The target is a toxin from Zetaproteobacteria, and the sequence used may be just one domain of it. The binder is an antibody Fv, made of a heavy-chain and a light-chain variable domain.

Target sequence: MPACKVKLSDLAVADLVNIENYTAKTWGEAQADKYLAQLEQRINWLAGHVQLGRSREDIEYGLFSFPEGHHIVFYRLNGSLLEVARILHESMDVTQQLSS

Starting antibody: VH: EVQLVESGGGLVQPGGSLRLSCAASGFTSGSSFSHWVRQAPGKGLEWVASILIKVGLPSYADSVKGRFTISADTSKNTAYLQMNSLRAEDTAVYYCARDYDDEDVTFFGNGFAYWGQGTLVTVSS VL: DIQMTQSPSSLSASVGDRVTITCRASQSGERLEVAWYQQKPGKAPKLLIYSDDNLQSGVPSRFSGSRSGTDFTLTISSLQPEDFATYYCQQIFRITPYTFGQGTKVELK

Predicted starting complex, target first:
Amino acid sequence: MPACKVKLSDLAVADLVNIENYTAKTWGEAQADKYLAQLEQRINWLAGHVQLGRSREDIEYGLFSFPEGHHIVFYRLNGSLLEVARILHESMDVTQQLSS
Amino acid sequence: EVQLVESGGGLVQPGGSLRLSCAASGFTSGSSFSHWVRQAPGKGLEWVASILIKVGLPSYADSVKGRFTISADTSKNTAYLQMNSLRAEDTAVYYCARDYDDEDVTFFGNGFAYWGQGTLVTVSS
Amino acid sequence: DIQMTQSPSSLSASVGDRVTITCRASQSGERLEVAWYQQKPGKAPKLLIYSDDNLQSGVPSRFSGSRSGTDFTLTISSLQPEDFATYYCQQIFRITPYTFGQGTKVELK
Repeated sequence: MPACKVKLSDLAVADLVNIENYTAKTWGEAQADKYLAQLEQRINWLAGHVQLGRSREDIEYGLFSFPEGHHIVFYRLNGSLLEVARILHESMDVTQQLSS
Repeated sequence: EVQLVESGGGLVQPGGSLRLSCAASGFTSGSSFSHWVRQAPGKGLEWVASILIKVGLPSYADSVKGRFTISADTSKNTAYLQMNSLRAEDTAVYYCARDYDDEDVTFFGNGFAYWGQGTLVTVSS
Repeated sequence: DIQMTQSPSSLSASVGDRVTITCRASQSGERLEVAWYQQKPGKAPKLLIYSDDNLQSGVPSRFSGSRSGTDFTLTISSLQPEDFATYYCQQIFRITPYTFGQGTKVELK
């Protein structure tokens, strides 16, 4: 099946920057590079497997989530576009982070 | 047509301050980061600072942290570099640059596709 | 931080020569990618290659990029008069500084 195109929202880009900074400071640049590559690979994989995400209508109509490592990728589908809304740490209060 | 125009360069004494502007035109809403890169006379390129424009998330080179502040005004499509506590080694042509807006996840790897003409900052007593 | 070391620092060549410039990263990374820029005196840099080997729109096909491990190469297959300039590599996918190589000046022999 044809894969969706991927778009990161500005907030999702900021999430990735913050994750990389935290991981680099905590576990070093090599681990940060590996972990960010893992997140990117998962997001690209989701573009071809968009229906495997968990529906999150408990938060917002049309929202989906998929876990990777210690983070959860939140996304929406818009035709052939997979829009990454946020990439949040698994311990965060999702309702508060996505209520904007 | 995309254009970037720097302004605000000049001569300043050590310890002084200066504010650079980068006015952008011809961009849609797609370009996410604005960058400042400097080049000392006869030397190579040095990245200075970047900002994720719509979120306001900045990054700085170690050589300027605590002294320089990058900001953006989306209503004016303009980025700014406030430079404080200037030193002789900050003497350079300062370029603003923008990366190409792309829907791919490889956003960070697209290089600086758009550059202004540069503005000269001279720090001398 | 990742340091980018270019070699050579300068070279002399004739029109028609094949020119190769190398940039070495101080450490490896799965997301490490390099851009290449051309700069002529008094002008802003111009992006040539992004993501190691992708040609920027409007750049002649005589320019190419390649990668082997932490070694990145810019090749000009047949040097033209307008290609005499200084070339920079740049590491462009890190949260730490976007670091440039120190430059390679390509001069007429």

The site consists of target helices between Asp10 and Asn44, along with strand residues Val6, Lys7, Leu8 and Leu81. Numbering runs sequentially along each chain and follows no antibody scheme. All structures and effects described here come from computation rather than experiment. Each candidate is compared with the parent sequence, the best design up to that point.

What happens with isoleucine in place of heavy-chain Val55 in CDR-H2 and valine in place of light-chain Arg94 in CDR-L3?

Result: The pair is computed to be unfavorable. Ile55 keeps contact with target Asp10 but loses Ala14, while Val94 trades target Asp33 for Leu8 and Val13. The antibody shifts, shedding backbone hydrogen bonds to target Glu29 and Asp33, which may outweigh the new nonpolar contacts.

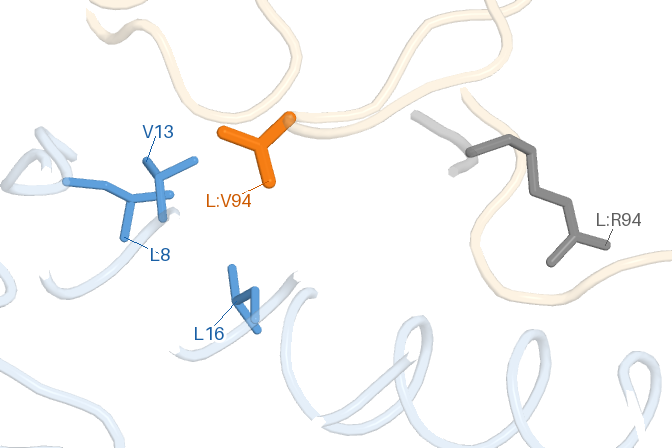
Valine in place of light-chain Arg94 near target Leu8, Val13 and Leu16, with the old side chain gray, the new one orange and the target blue. Throughout, dashed lines are the polar contacts of just the one model drawn; the text counts only contacts that most of the models share.

How does the antibody take proline in place of heavy-chain Leu57 in CDR-H2, with valine in place of light-chain Ile95 in CDR-L3?

Result: This candidate is computed to be unfavorable. Leu57 lies against target Ala14 and Val17, and Ile95 against target Glu20. The candidate cannot be placed reliably on the target, so there are no new contacts to explain the outcome.

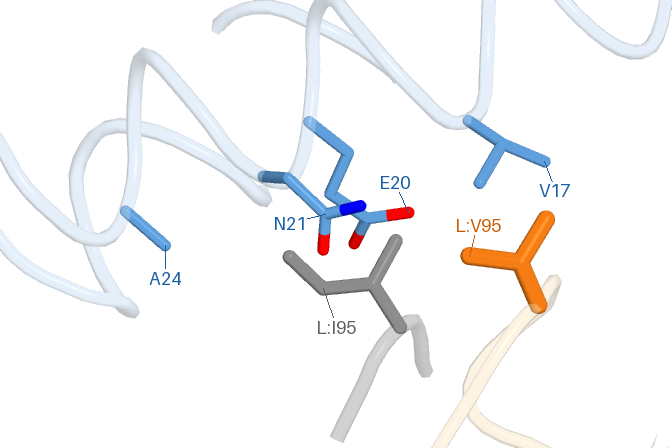
Valine in place of light-chain Ile95 near target Val17, Glu20 and Asn21.

What of tyrosine in place of heavy-chain Glu103 in CDR-H3 and isoleucine in place of light-chain Glu30 in CDR-L1?

Result: The combination is computed to be favorable and becomes the parent sequence. Glu103 only grazes target Lys7, whereas Tyr103 rests on target Val13. Ile30 retains the backbone hydrogen bond to target Asp33 and the contact with Ala37, adding side-chain contact with Asp33 and Lys34. Closer packing and less negative charge near an acidic surface could both help, though neither mutation is tested alone.

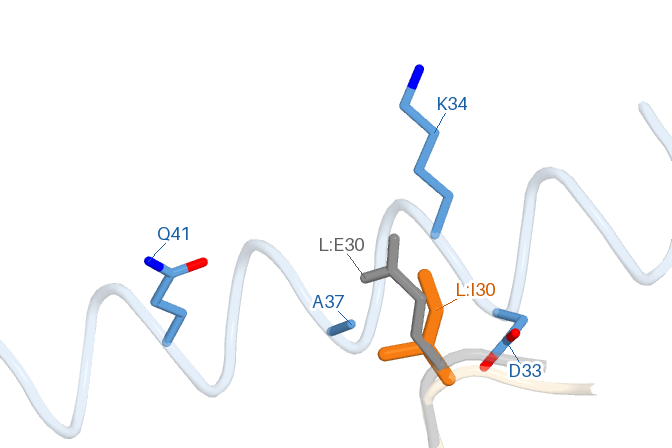
Isoleucine in place of light-chain Glu30 beside target Asp33, Lys34 and Ala37.

Is there room for phenylalanine in place of heavy-chain Leu57, alongside threonine in place of light-chain Phe93 in CDR-L3?

Result: These mutations are computed to be unfavorable. The larger ring at 57 keeps target Val17 but exchanges Ala14 for polar Asn18. Phe93 leans on target Asp33, while the smaller threonine makes no lasting contact, and light-chain Ile30 also loses its packing against that aspartate.

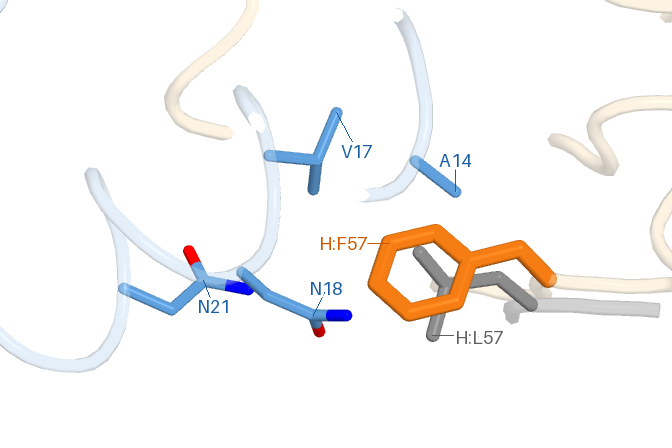
Phenylalanine in place of heavy-chain Leu57 near target Ala14, Val17 and Asn18.

What follows from leucine in place of both heavy-chain Phe33 in CDR-H1 and light-chain Phe93?

Result: Together they are computed to be unfavorable. Leu33 gives up the ring's contact with target Val13, and Leu93 hardly reaches target Asp33. Heavy-chain Val55 also loses target Asp10, and light-chain Ile95 loses target Glu20. Leucine is still hydrophobic, but may lack the reach of the rings.

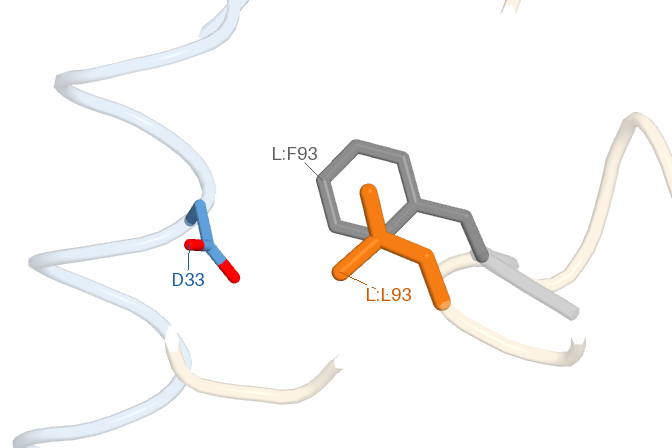
Leucine in place of light-chain Phe93 next to target Asp33.

Within CDR-L1, what comes of isoleucine in place of light-chain Gly29 and asparagine in place of light-chain Arg31?

Result: The effect is computed to be strongly unfavorable. Ile29 settles against target Asp33, which glycine only brushes. Arg31, however, forms salt bridges with target Glu20 and Asp33, makes a backbone hydrogen bond to Asp33 and lies along Leu36 and Ala37. Neutral Asn31 gives all this up for a hydrogen bond and contact with target Glu40, and light-chain Ile30 lets go of target Asp33. The lost arginine network is a likely cost.

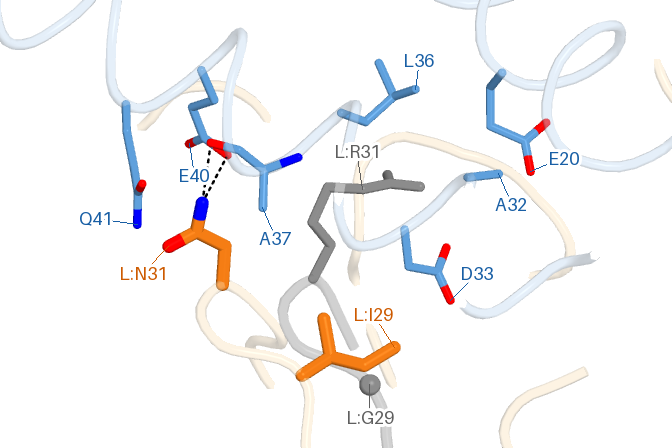
Asparagine in place of light-chain Arg31 and isoleucine in place of Gly29, near target Glu20, Asp33 and Glu40.

How does arginine fare in place of both light-chain Ile30 and light-chain Thr96, the latter in CDR-L3?

Result: This pairing is computed to be unfavorable. Arg30 forms salt bridges with target Glu29 and Asp33 but loses isoleucine's backbone hydrogen bond and its contacts with Lys34 and Ala37. Arg96 pairs with target Glu20 and Asp33, where threonine has no steady partner. Light-chain Arg31 leaves those same acids and target Leu36 for Glu40, suggesting that the added charges compete with it.

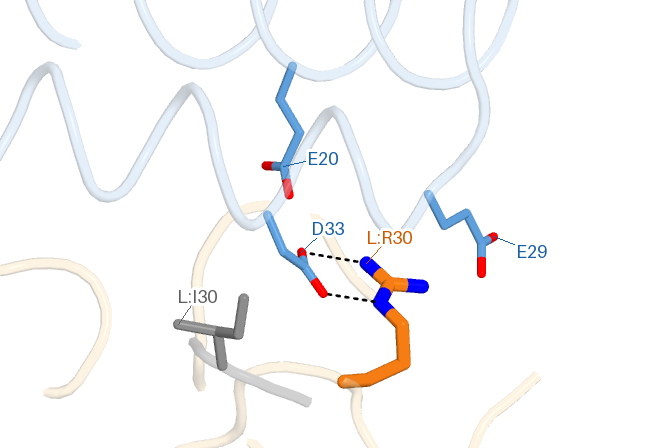
Arginine in place of light-chain Ile30 near target Glu20, Glu29 and Asp33.

What about glycine in place of heavy-chain Ser32 in CDR-H1 and tyrosine in place of light-chain Gly29?

Result: Both are carried into the parent sequence, as the pair is computed to be favorable. Ser32 scarcely meets target Asp10, but Gly32 makes a backbone hydrogen bond to it, perhaps because glycine lets the loop bend more freely. Tyr29 turns a glancing touch into a hydrogen bond with target Glu29 and packing against Glu29 and Asp33. These gains appear to outweigh the lost contact between heavy-chain Val105 and target Asn44.

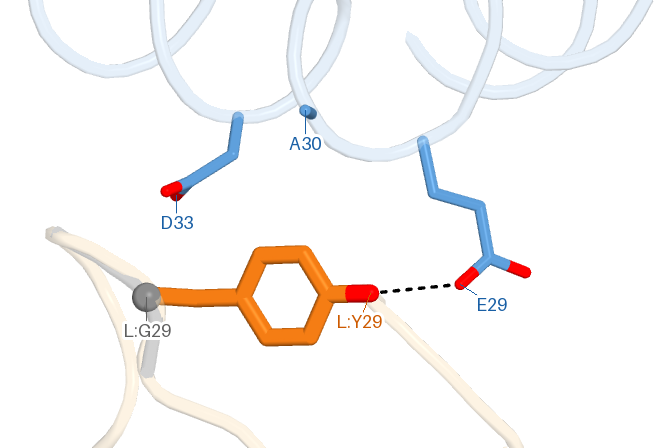
Tyrosine in place of light-chain Gly29 beside target Glu29, Ala30 and Asp33.

What is the effect of methionine in place of heavy-chain Leu57 and serine in place of heavy-chain Asp104 in CDR-H3?

Result: The change is computed to be about neutral, and the parent sequence stays. Methionine, flexible and nonpolar, covers target Ala14 and Val17 as leucine does. Asp104 has no steady partner, and serine merely skims target Val6 and Leu8.

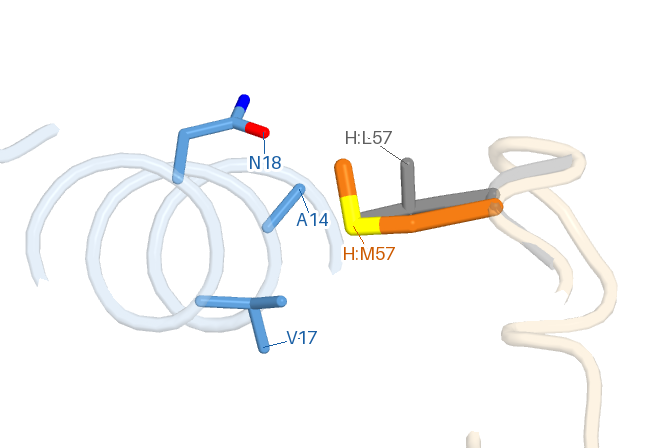
Methionine in place of heavy-chain Leu57 near target Ala14, Val17 and Asn18.

And serine in place of heavy-chain Leu57, with asparagine in place of light-chain Ile95?

Result: This version is computed to be unfavorable. Small, polar Ser57 loses target Ala14 and Val17. Asn95 sits against target Glu20, which isoleucine now only grazes, and light-chain Arg94 reaches target Val17, but these contacts apparently do not make up for the missing leucine.

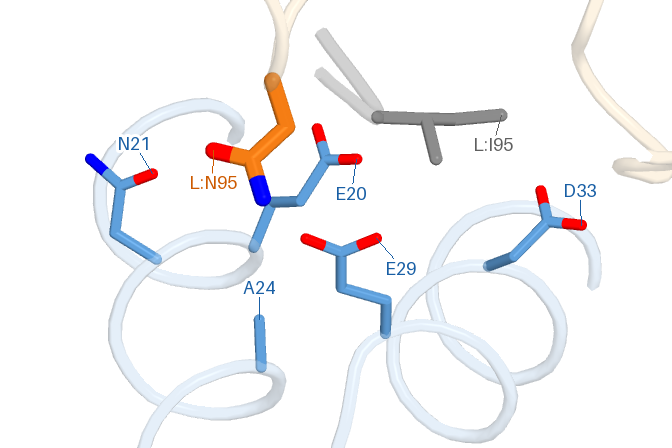
Asparagine in place of light-chain Ile95 near target Glu20, Asn21 and Glu29.

What if arginine stands in place of light-chain Ile30 and histidine in place of light-chain Arg31?

Result: The outcome is computed to be strongly unfavorable. Arg30 keeps the backbone hydrogen bond to target Asp33 and the contact with Ala37, but forms no salt bridge. His31 also keeps a backbone bond and gains a hydrogen bond to target Glu40, yet loses Leu36 and the salt bridges to Glu20 and Asp33. A charge one position away seems to be no substitute.

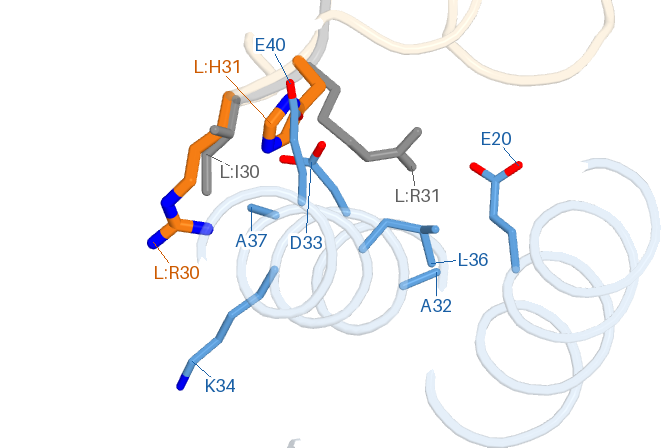
Histidine in place of light-chain Arg31 and arginine in place of Ile30, near target Glu20, Asp33 and Glu40.

Where do methionine in place of heavy-chain Tyr103 and asparagine in place of light-chain Arg31 lead?

Result: They are computed to be unfavorable. Tyr103 by now rests on target Lys7 and Leu81; methionine instead touches Val13 and makes a backbone-to-backbone hydrogen bond with Leu8. Asn31 hydrogen bonds to target Asp33 but loses Leu36 and the salt bridges. Light-chain Arg94 pairs with target Glu20, which may offset part of that loss.

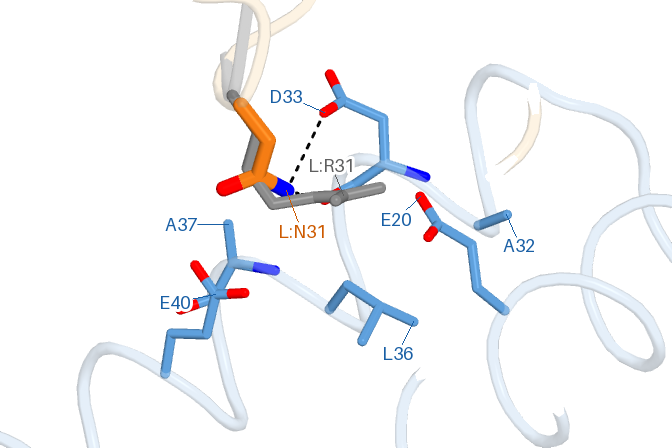
Asparagine in place of light-chain Arg31 near target Glu20, Asp33 and Leu36.

How do alanine in place of heavy-chain Leu57 and proline in place of light-chain Ile30 compare with the parent sequence?

Result: The candidate is computed to be strongly unfavorable. Ala57 still touches target Ala14 and Val17, though with less surface to offer. Pro30 meets target Ala37 and Gln41 but loses Asp33, including the backbone hydrogen bond, for which proline has no amide hydrogen to donate. Neighboring light-chain Tyr29 also parts from target Glu29, pointing to a disturbed CDR-L1.

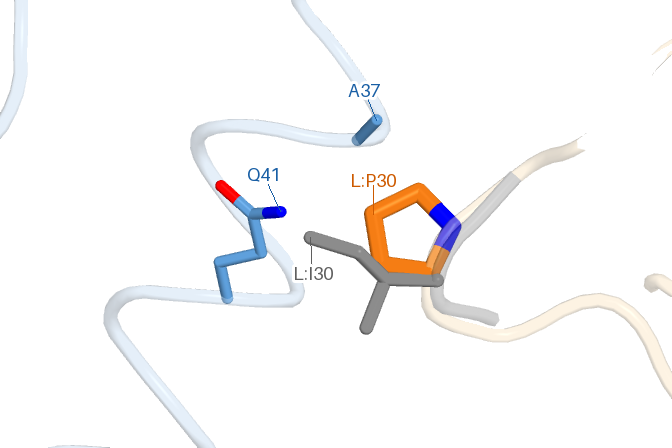
Proline in place of light-chain Ile30 near target Ala37 and Gln41.

What do lysine in place of heavy-chain Asp104 and tyrosine in place of light-chain Ile95 bring?

Result: Their joint effect is computed to be unfavorable. Lys104, like the aspartate, finds no regular partner. Tyr95 exchanges faint contacts with target Glu20, Glu29 and Asp33 for packing against Val17, and light-chain Arg94 gains a salt bridge to target Glu20. The contacts do not explain the decline.

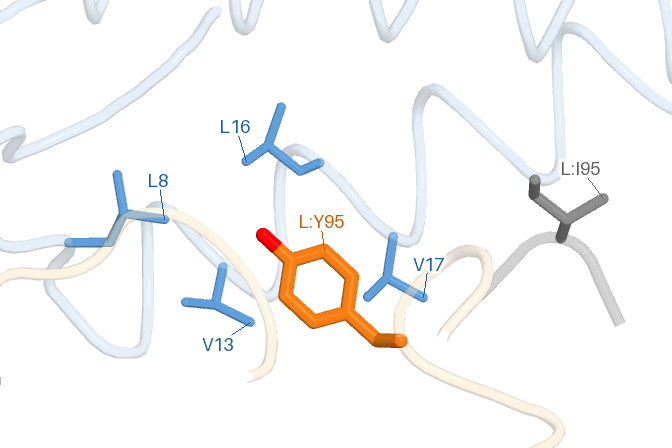
Tyrosine in place of light-chain Ile95 near target Val13, Leu16 and Val17.

What happens with serine in place of light-chain Arg31 and lysine in place of light-chain Arg94?

Result: This too is computed to be unfavorable. Ser31 hydrogen bonds to target Asp33, but it is short and uncharged, and loses the salt bridges along with Leu36 and Ala37. Lys94 drops arginine's light touch on target Val17, Glu20 and Asn21. Position 31 gives up much more and is the likelier cause.

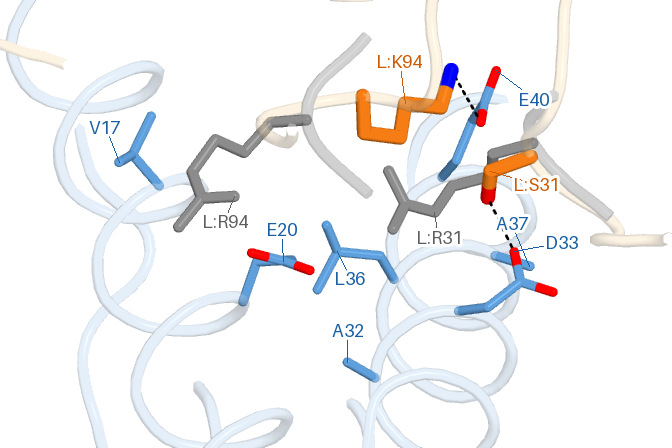
Serine in place of light-chain Arg31 and lysine in place of Arg94, near target Val17, Glu20 and Asp33.

How does the heavy chain respond to asparagine in place of Gly32 and isoleucine in place of Val55?

Result: The two mutations are computed to be unfavorable. Ile55 meets target Asp10, Leu11 and Ala14, just as valine does. Asn32 only brushes target Asp10 and Val13, and the hydrogen bonds to Asp10 from both position 32 and heavy-chain Ser31 disappear. A side chain here may keep the loop from approaching closely.

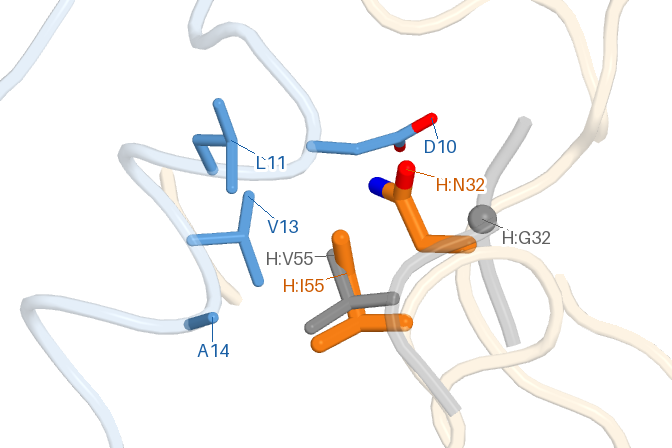
Isoleucine in place of heavy-chain Val55 and asparagine in place of Gly32, near target Asp10, Leu11 and Ala14.

In CDR-H3, what of aspartate in place of heavy-chain Tyr103 and threonine in place of heavy-chain Asp104?

Result: The pair is computed to be roughly neutral and is not carried forward. Asp103 keeps target Lys7 but loses Leu81. Thr104 grazes target Lys5, Val6 and Leu81, where aspartate has no lasting contact. This edge of the interface seems tolerant, with no strict need for a ring at 103.

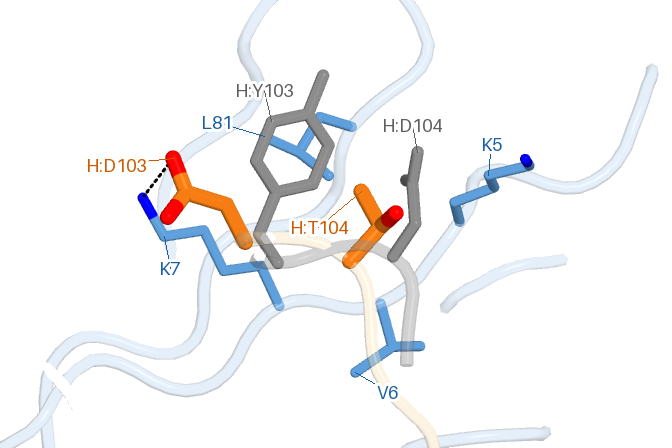
Aspartate in place of heavy-chain Tyr103 and threonine in place of Asp104, near target Lys5, Val6, Lys7 and Leu81.

The best design overall has glycine in place of heavy-chain Ser32, tyrosine in place of heavy-chain Glu103, tyrosine in place of light-chain Gly29 and isoleucine in place of light-chain Glu30. It is computed to be much more favorable than the start, and its interface is predicted with confidence.

Final antibody: VH: EVQLVESGGGLVQPGGSLRLSCAASGFTSGSGFSHWVRQAPGKGLEWVASILIKVGLPSYADSVKGRFTISADTSKNTAYLQMNSLRAEDTAVYYCARDYDDYDVTFFGNGFAYWGQGTLVTVSS VL: DIQMTQSPSSLSASVGDRVTITCRASQSYIRLEVAWYQQKPGKAPKLLIYSDDNLQSGVPSRFSGSRSGTDFTLTISSLQPEDFATYYCQQIFRITPYTFGQGTKVELK

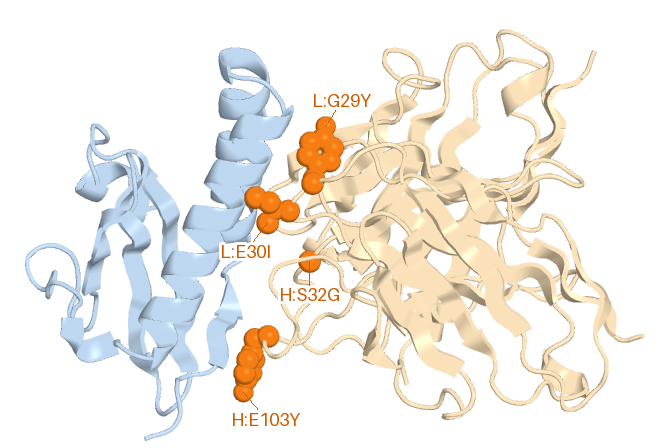
The whole final complex, with the target pale blue, the antibody pale orange and the side chains that differ from the start as orange spheres.

What does this target want from a binder? Since every candidate pairs mutations, preferences at single positions are inferences. At the target's acidic patch, the predictions favor arginine at light-chain 31, long enough to pair with Glu20 and Asp33 while lying along Leu36 and Ala37; every candidate replacing it falls behind. Beside it they favor light-chain Ile30, with its backbone bond to target Asp33, and light-chain Tyr29, reaching target Glu29.

For target Asp10, the predictions favor hydrogen bonds from heavy-chain Ser31 and Gly32. For the nonpolar patch at target Val13, Ala14, Leu16 and Val17, they favor hydrophobic cover from heavy-chain Phe33, Leu52, Val55, Phe108 and a leucine or methionine at 57. Heavy-chain Phe107, never varied, extends the interface to target Val6, Leu8, Glu40 and Ile43, while heavy-chain 103 and 104 allow some latitude.

The predictions argue against proline at light-chain 30 or heavy-chain 57, small or aromatic residues at heavy-chain 57, shrinking heavy-chain Phe33 or light-chain Phe93, and crowding light-chain Arg31 with extra arginines.